Scientist: This site on peptidyl-prolyl cis-trans isomerase mixes hydrophobic side chains with charged groups and exposed backbone. How does a minibinder cover the greasy parts while satisfying the polar ones?

The target is: MSKDTVLLKTSLGDIKLRLNYESAPVTANNFAEYVEEGFFDGTIFHRVIKGFMVQGGGFTPDMKQKQTKAPIKLESDNGLKNKRGAVAMARTSDPNSATSQFFINHADNDFLNFAPGNPGYASFGEVIEGMEVVDKIAELETGRKGFHDDVPLQTVTLESACFV

The starting binder, of 91 residues, is: SYYLMEAKKTVAEMKAGAKRAGDKELVGLTKEARREVDVLDAASGKASPAETQRLKNRVFRVASEIFAKRNGNSKVVKQLVRIYKLIKAHQ

Co-folded model of the target and the binder:
Amino acid sequence: MSKDTVLLKTSLGDIKLRLNYESAPVTANNFAEYVEEGFFDGTIFHRVIKGFMVQGGGFTPDMKQKQTKAPIKLESDNGLKNKRGAVAMARTSDPNSATSQFFINHADNDFLNFAPGNPGYASFGEVIEGMEVVDKIAELETGRKGFHDDVPLQTVTLESACFV
Amino acid sequence: SYYLMEAKKTVAEMKAGAKRAGDKELVGLTKEARREVDVLDAASGKASPAETQRLKNRVFRVASEIFAKRNGNSKVVKQLVRIYKLIKAHQ
Repeated sequence: MSKDTVLLKTSLGDIKLRLNYESAPVTANNFAEYVEEGFFDGTIFHRVIKGFMVQGGGFTPDMKQKQTKAPIKLESDNGLKNKRGAVAMARTSDPNSATSQFFINHADNDFLNFAPGNPGYASFGEVIEGMEVVDKIAELETGRKGFHDDVPLQTVTLESACFV
Repeated sequence: SYYLMEAKKTVAEMKAGAKRAGDKELVGLTKEARREVDVLDAASGKASPAETQRLKNRVFRVASEIFAKRNGNSKVVKQLVRIYKLIKAHQ
């Protein structure tokens, strides 16, 4: 069974990702380890901005962050772009702070790409099926929940993530 | 052009918000963004397609810097996305 393809079963439908181990080996392997451990099962897409991206993989429906593995180094200088459908790692302002959270680009977001003086965000794969599900998530009404902005009012659960 | 006028309005809104928040660094970055949009606007209808794209990229460079420094600020991020789309649409 290839570990190149991950099926995300969400409460709004299925999304299939292809991981790019060649261009983003550290990042793709990190994501694959979380998939293999069932880490993403029952997490939510907790931050959604229409025309920009949908983000998940770190929080449960009660808005509690799951305990992660150690952060990974930034692999943004790898030739992969934050185009519509590209998947990339979320992080803090520390470029080497990515752990489990990821986002799917809803639009071409070239300003997230690596450039001189800007570390950017590391893409490590792309949606190969189910971009219409990403669009459904992105179109949901959002609001504030506790200290979090841009939270879908209708909870979107990542029910499972598995290799296919 | 319409797109550049709307981009300037969005930059001005971001600057006003930064001033209210006491965010002097962001105020400075929005002034830089406005200067680059003004340069692009002044070249509108005169510059080659290649020169136009180079001037757009200067705006994108500033937008990218703002994002790197303020990506956790929902309002600023939405303003940046709008600016990016408006500049990209400009011919």

Colleague: Its third and fourth helices lie against target F52 and F111, with polar contacts around them and from the connecting loop. The structures are all modeled, so every effect on binding is a prediction rather than a measurement. Each mutant is compared with the parent, the best design so far.

Scientist: What does E65Q do in helix 3?

Colleague: Binder E65 has no lasting contact with the target, and predicted binding is essentially unchanged. Glutamine finds no partner either, so this charge probably matters little.

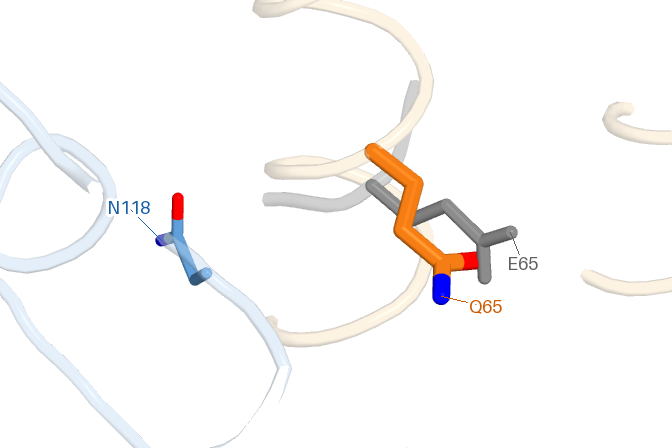
E65Q near target N118, with the old side chain gray, the new one orange and target residues blue. Throughout, dashed lines are the polar contacts of just the one model drawn; the text goes by what most predictions agree on, which may be fewer bonds.

Scientist: And N71Q, in the loop?

Colleague: Binder N71 hydrogen-bonds to target Y121 and, through its own backbone, to target R47. The mutant is predicted to bind more tightly and becomes the parent. Glutamine keeps those bonds and adds one to the backbone of target R91, plausibly because its extra methylene extends the amide's reach.

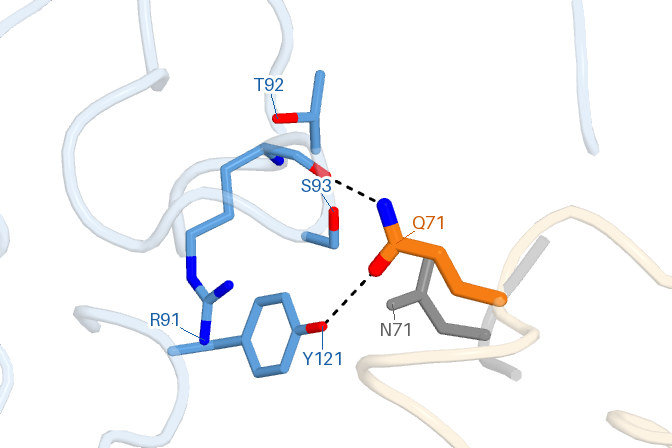
N71Q with target R91, T92, S93 and Y121.

Scientist: What about Q71R+Y84R?

Colleague: Binder Q71 makes the bonds just described, while Y84 in helix 4 lies along target D108 through F111, hydrogen-bonding to D108 and D110. This pair is expected to give a weaker binder. R71 keeps target R47 and R91 and touches T92, but loses Y121. R84 still meets target F111 but bonds to N109 and the G51 backbone, while binder K85 loses its bond to G51. Either rearrangement could be responsible.

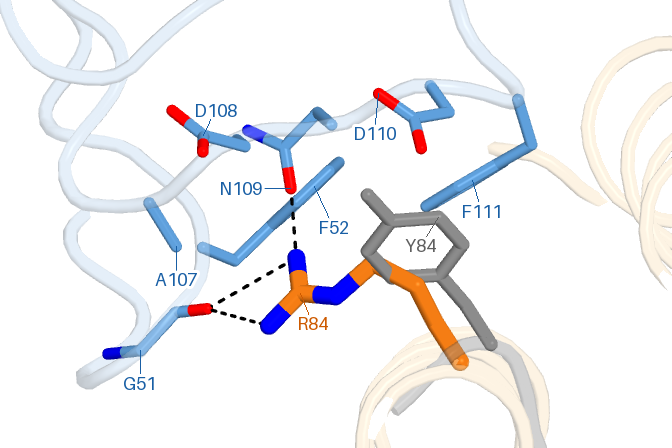
Y84R with target G51, F52 and A107 through F111.

Scientist: How does V81W fare in helix 4?

Colleague: Binder V81 rests against target F52. The mutation is predicted to destabilize the complex greatly. Tryptophan touches target F52 and G51 and bonds to the G51 backbone, but binder K78 loses target I49, and binder K85 loses its G51 bond. The bulky ring probably makes room at its neighbors' expense.

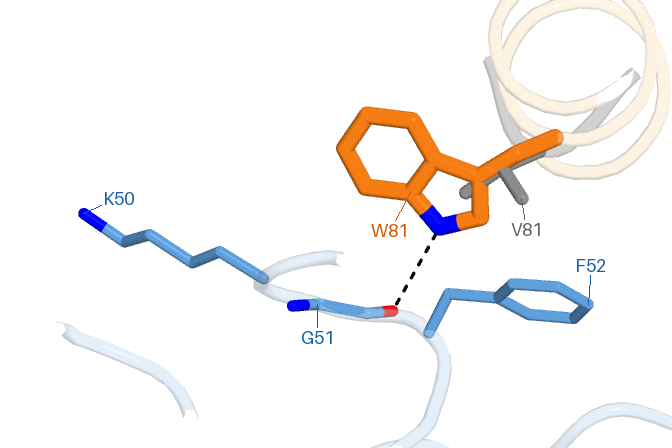
V81W with target K50, G51 and F52.

Scientist: And F60M, in helix 3?

Colleague: Binder F60 only grazes target F111. The mutant is level with the parent by the score, so F60 stays. Methionine's contact is just as marginal, which may explain the indifference.

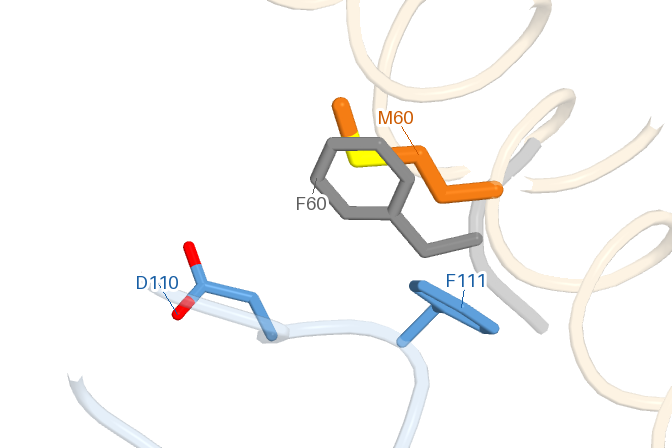
F60M with target D110 and F111.

Scientist: What happens with V77A+K78G?

Colleague: In helix 4, binder V77 sits against target F52, while K78 lies on target I49 and forms a salt bridge with D150. The mutant is predicted to bind far more weakly. Its placement is too uncertain for contacts to be described. Lost packing, lost charge pairing and glycine's tendency to loosen helices are all possible causes.

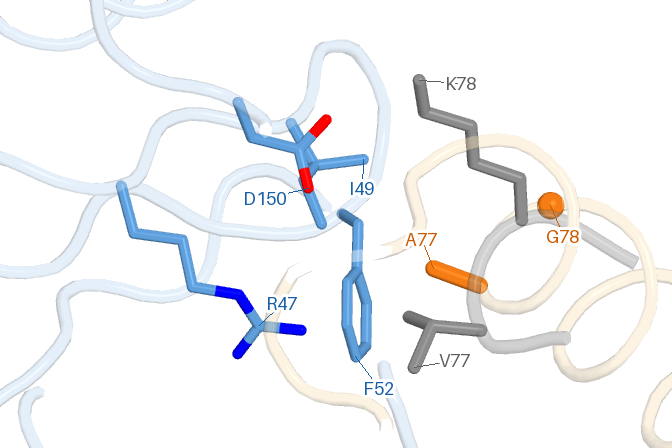
V77A+K78G with target R47, I49, F52 and D150.

Scientist: What about K78N alone?

Colleague: The parent's lysine again spans target I49 and D150. This mutant is inferior by the score. Asparagine scarcely reaches either residue, suggesting that a short, neutral amide replaces neither lysine's hydrocarbon stretch nor its charged tip.

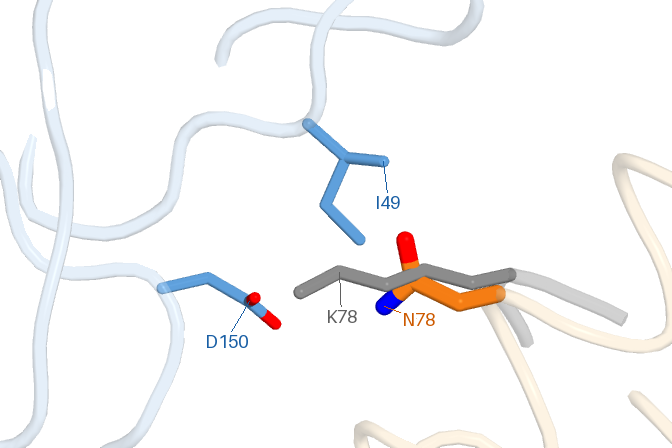
K78N with target I49 and D150.

Scientist: And R61N+S64Y, in helix 3?

Colleague: Binder R61 brushes target P116, and S64 hydrogen-bonds to target N118 and the F111 backbone. Expected binding is about the same, and the parent stays. N61 bonds to target N118. Y64 spreads over target N118 through Y121, bonding to R91 and the G120 backbone. These gains may be offset by losing serine's bonds and binder K78's contact with target I49.

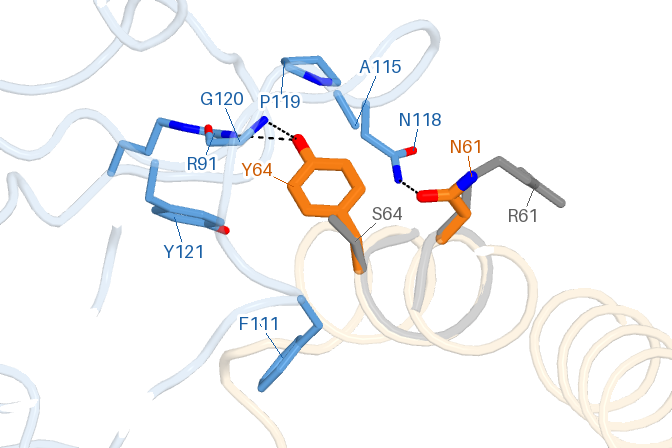
R61N+S64Y with target R91, F111 and N118 through Y121.

Scientist: What does S64T+F67A do?

Colleague: Binder S64 has those same bonds, and F67, a helical turn away, nestles among target F52, F111, L112 and Y121. A much weaker binder is expected. T64 touches target F111 and N118 without hydrogen-bonding, A67 reaches only F111, and binder K85 loses its bond to target G51. Emptying the hydrophobic pocket is a likely cause, though the two mutations' effects cannot be separated.

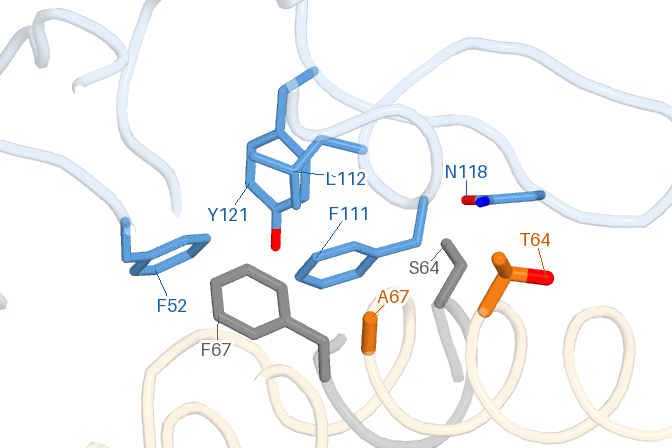
S64T+F67A with target F52, F111, L112, N118 and Y121.

Scientist: How about A63L+Y84N?

Colleague: Binder A63 in helix 3 hardly reaches target F111, while Y84 covers target D108 through F111. Together the mutations are predicted to stabilize the complex, and both carry forward. L63 now presses against target F111, as does N84, which bonds to the backbone of D108, D110 and F111. Binder L80 and K88 gain contact with target F111 and D110 respectively, although binder K85 loses its bond to target G51. Better enclosure of F111 and a compact amide suited to backbone bonding may both contribute.

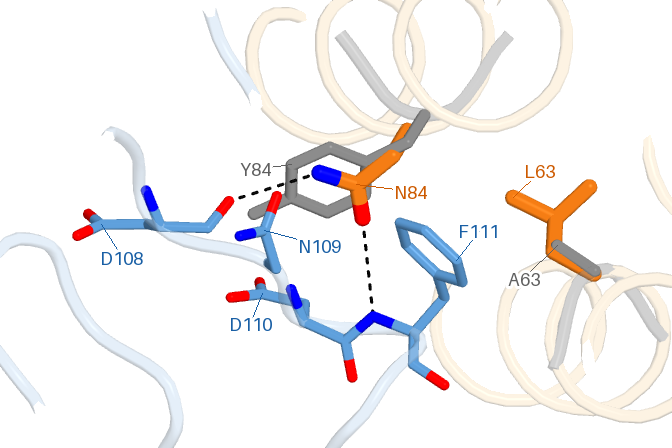
A63L+Y84N with target D108, N109, D110 and F111.

Scientist: And A68L+K78H?

Colleague: Binder A68 in helix 3 skims target S93, and K78 holds target I49 and D150. The score shows no real difference, so neither mutation is kept. L68 settles against S93, while H78 retains I49 and hydrogen-bonds to D150. Histidine may do much of lysine's job, or leucine may mask a loss.

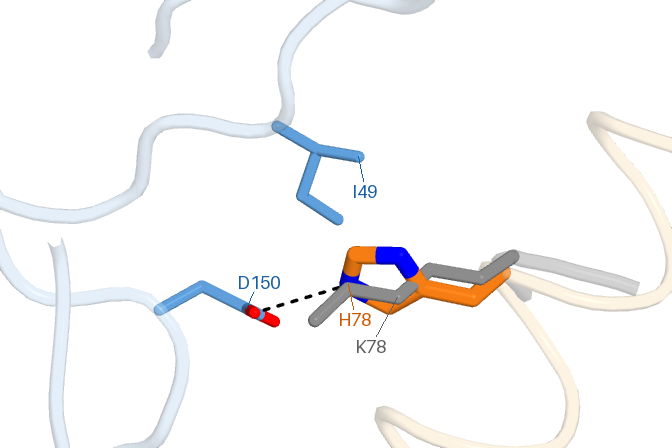
K78H with target I49 and D150.

Scientist: What does R61K change?

Colleague: In this parent, binder R61 lightly touches target P116, G117 and N118. Predicted binding holds steady, and arginine stays. Lysine lies against target G117, apparently a minor adjustment that preserves the charge.

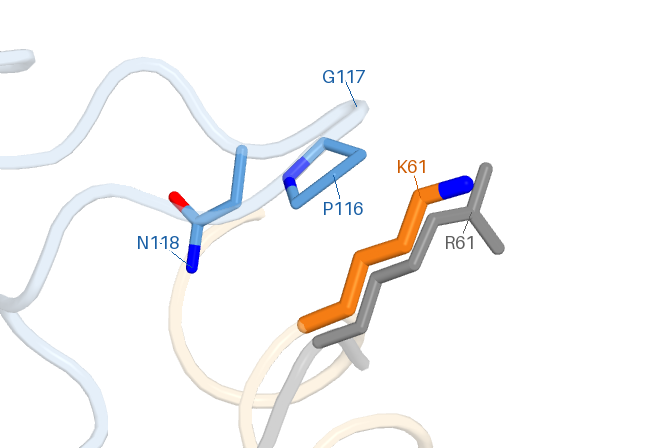
R61K with target P116, G117 and N118.

Scientist: And F67M?

Colleague: Binder F67 occupies the pocket of target F52, F111, L112 and Y121. The mutant is expected to bind about as well, leaving the parent in place. Methionine keeps all but L112, and binder K85 gains contact with target G51. A sizable hydrophobic side chain seems sufficient here, even without a ring.

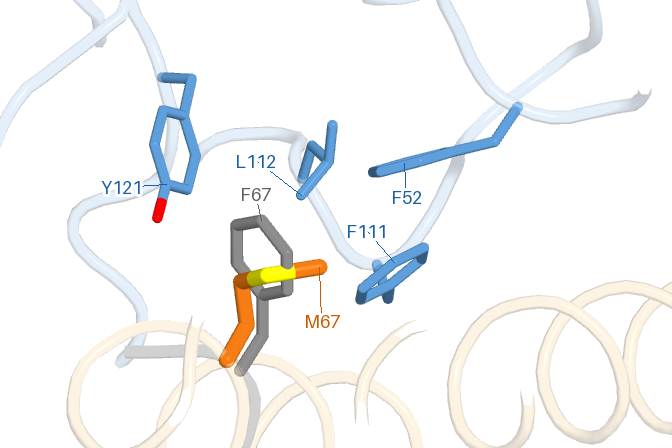
F67M with target F52, F111, L112 and Y121.

Scientist: What about K88Q, in helix 4?

Colleague: Binder K88 lies against target D108 and D110, forming a salt bridge with D110. The mutant is superior by the score and becomes the parent. Glutamine still touches D110 and bonds to the backbone of both aspartates. Binder K85 regains its bond to target G51, while binder Q71, L80 and N84 lose contacts with target Y121, F111 and D108 respectively. Backbone bonding may suit this spot better than a salt bridge, though the other shifts complicate that reading.

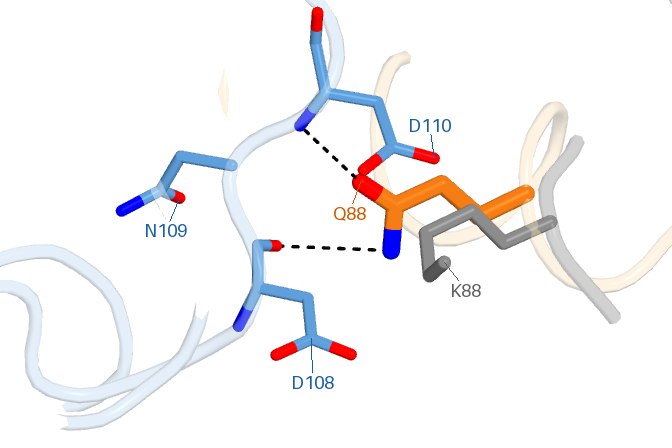
K88Q with target D108, N109 and D110.

Scientist: And L63V+Q71E?

Colleague: Binder L63 contacts target F111, and Q71 bonds to target R47 and the R91 backbone. No clear change in binding is predicted, so the parent stands. V63 still meets F111, while E71 keeps R47 but loses R91. Binder S64 gains packing and a backbone bond at target F111, which may compensate.

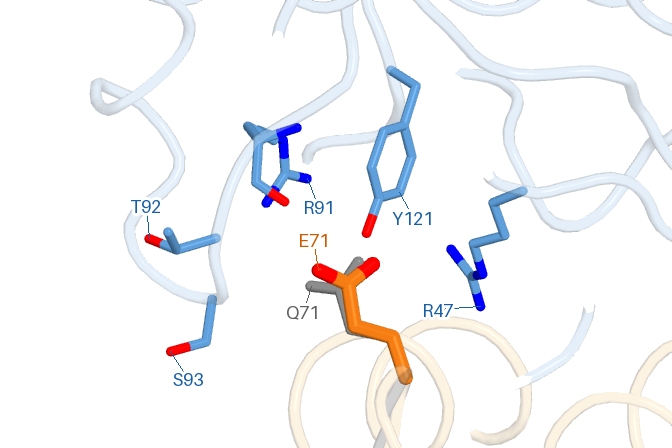
Q71E with target R47, R91, T92, S93 and Y121.

Scientist: Which design ranks highest overall?

Colleague: The one carrying A63L+N71Q+Y84N+K88Q. It is predicted to bind far more tightly than the start, with a confidently modeled interface.

Its sequence is: SYYLMEAKKTVAEMKAGAKRAGDKELVGLTKEARREVDVLDAASGKASPAETQRLKNRVFRVLSEIFAKRQGNSKVVKQLVRINKLIQAHQ

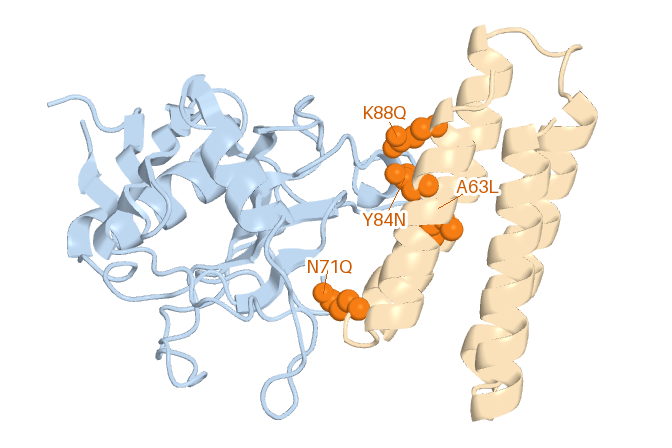
The final complex, with the target pale blue, the binder pale orange and side chains that differ from the start as orange spheres.

Scientist: So what does this target want from a binder?

Colleague: The predictions favor a hydrophobic center: phenylalanine or methionine at binder position 67, compact valines at 77 and 81 against target F52, and an aliphatic side chain at 63 against target F111.

Around it, they favor neutral amides that reach the target's backbone: binder Q71 toward target R91, and binder N84 and Q88 along target D108 to F111, although N84 is supported only together with L63. Binder position 78 appears to need a side chain that reaches both target I49 and D150, as lysine does. Binder S64, S74 and K85 add hydrogen bonds to target N118, D150 and G51 respectively.

Binder positions 60, 61 and 65 tolerate the substitutions tried. The predictions argue against tryptophan at 81, asparagine at 78, and the combinations V77A+K78G, S64T+F67A and Q71R+Y84R. They also suggest weighing each new contact against whatever its neighbors lose.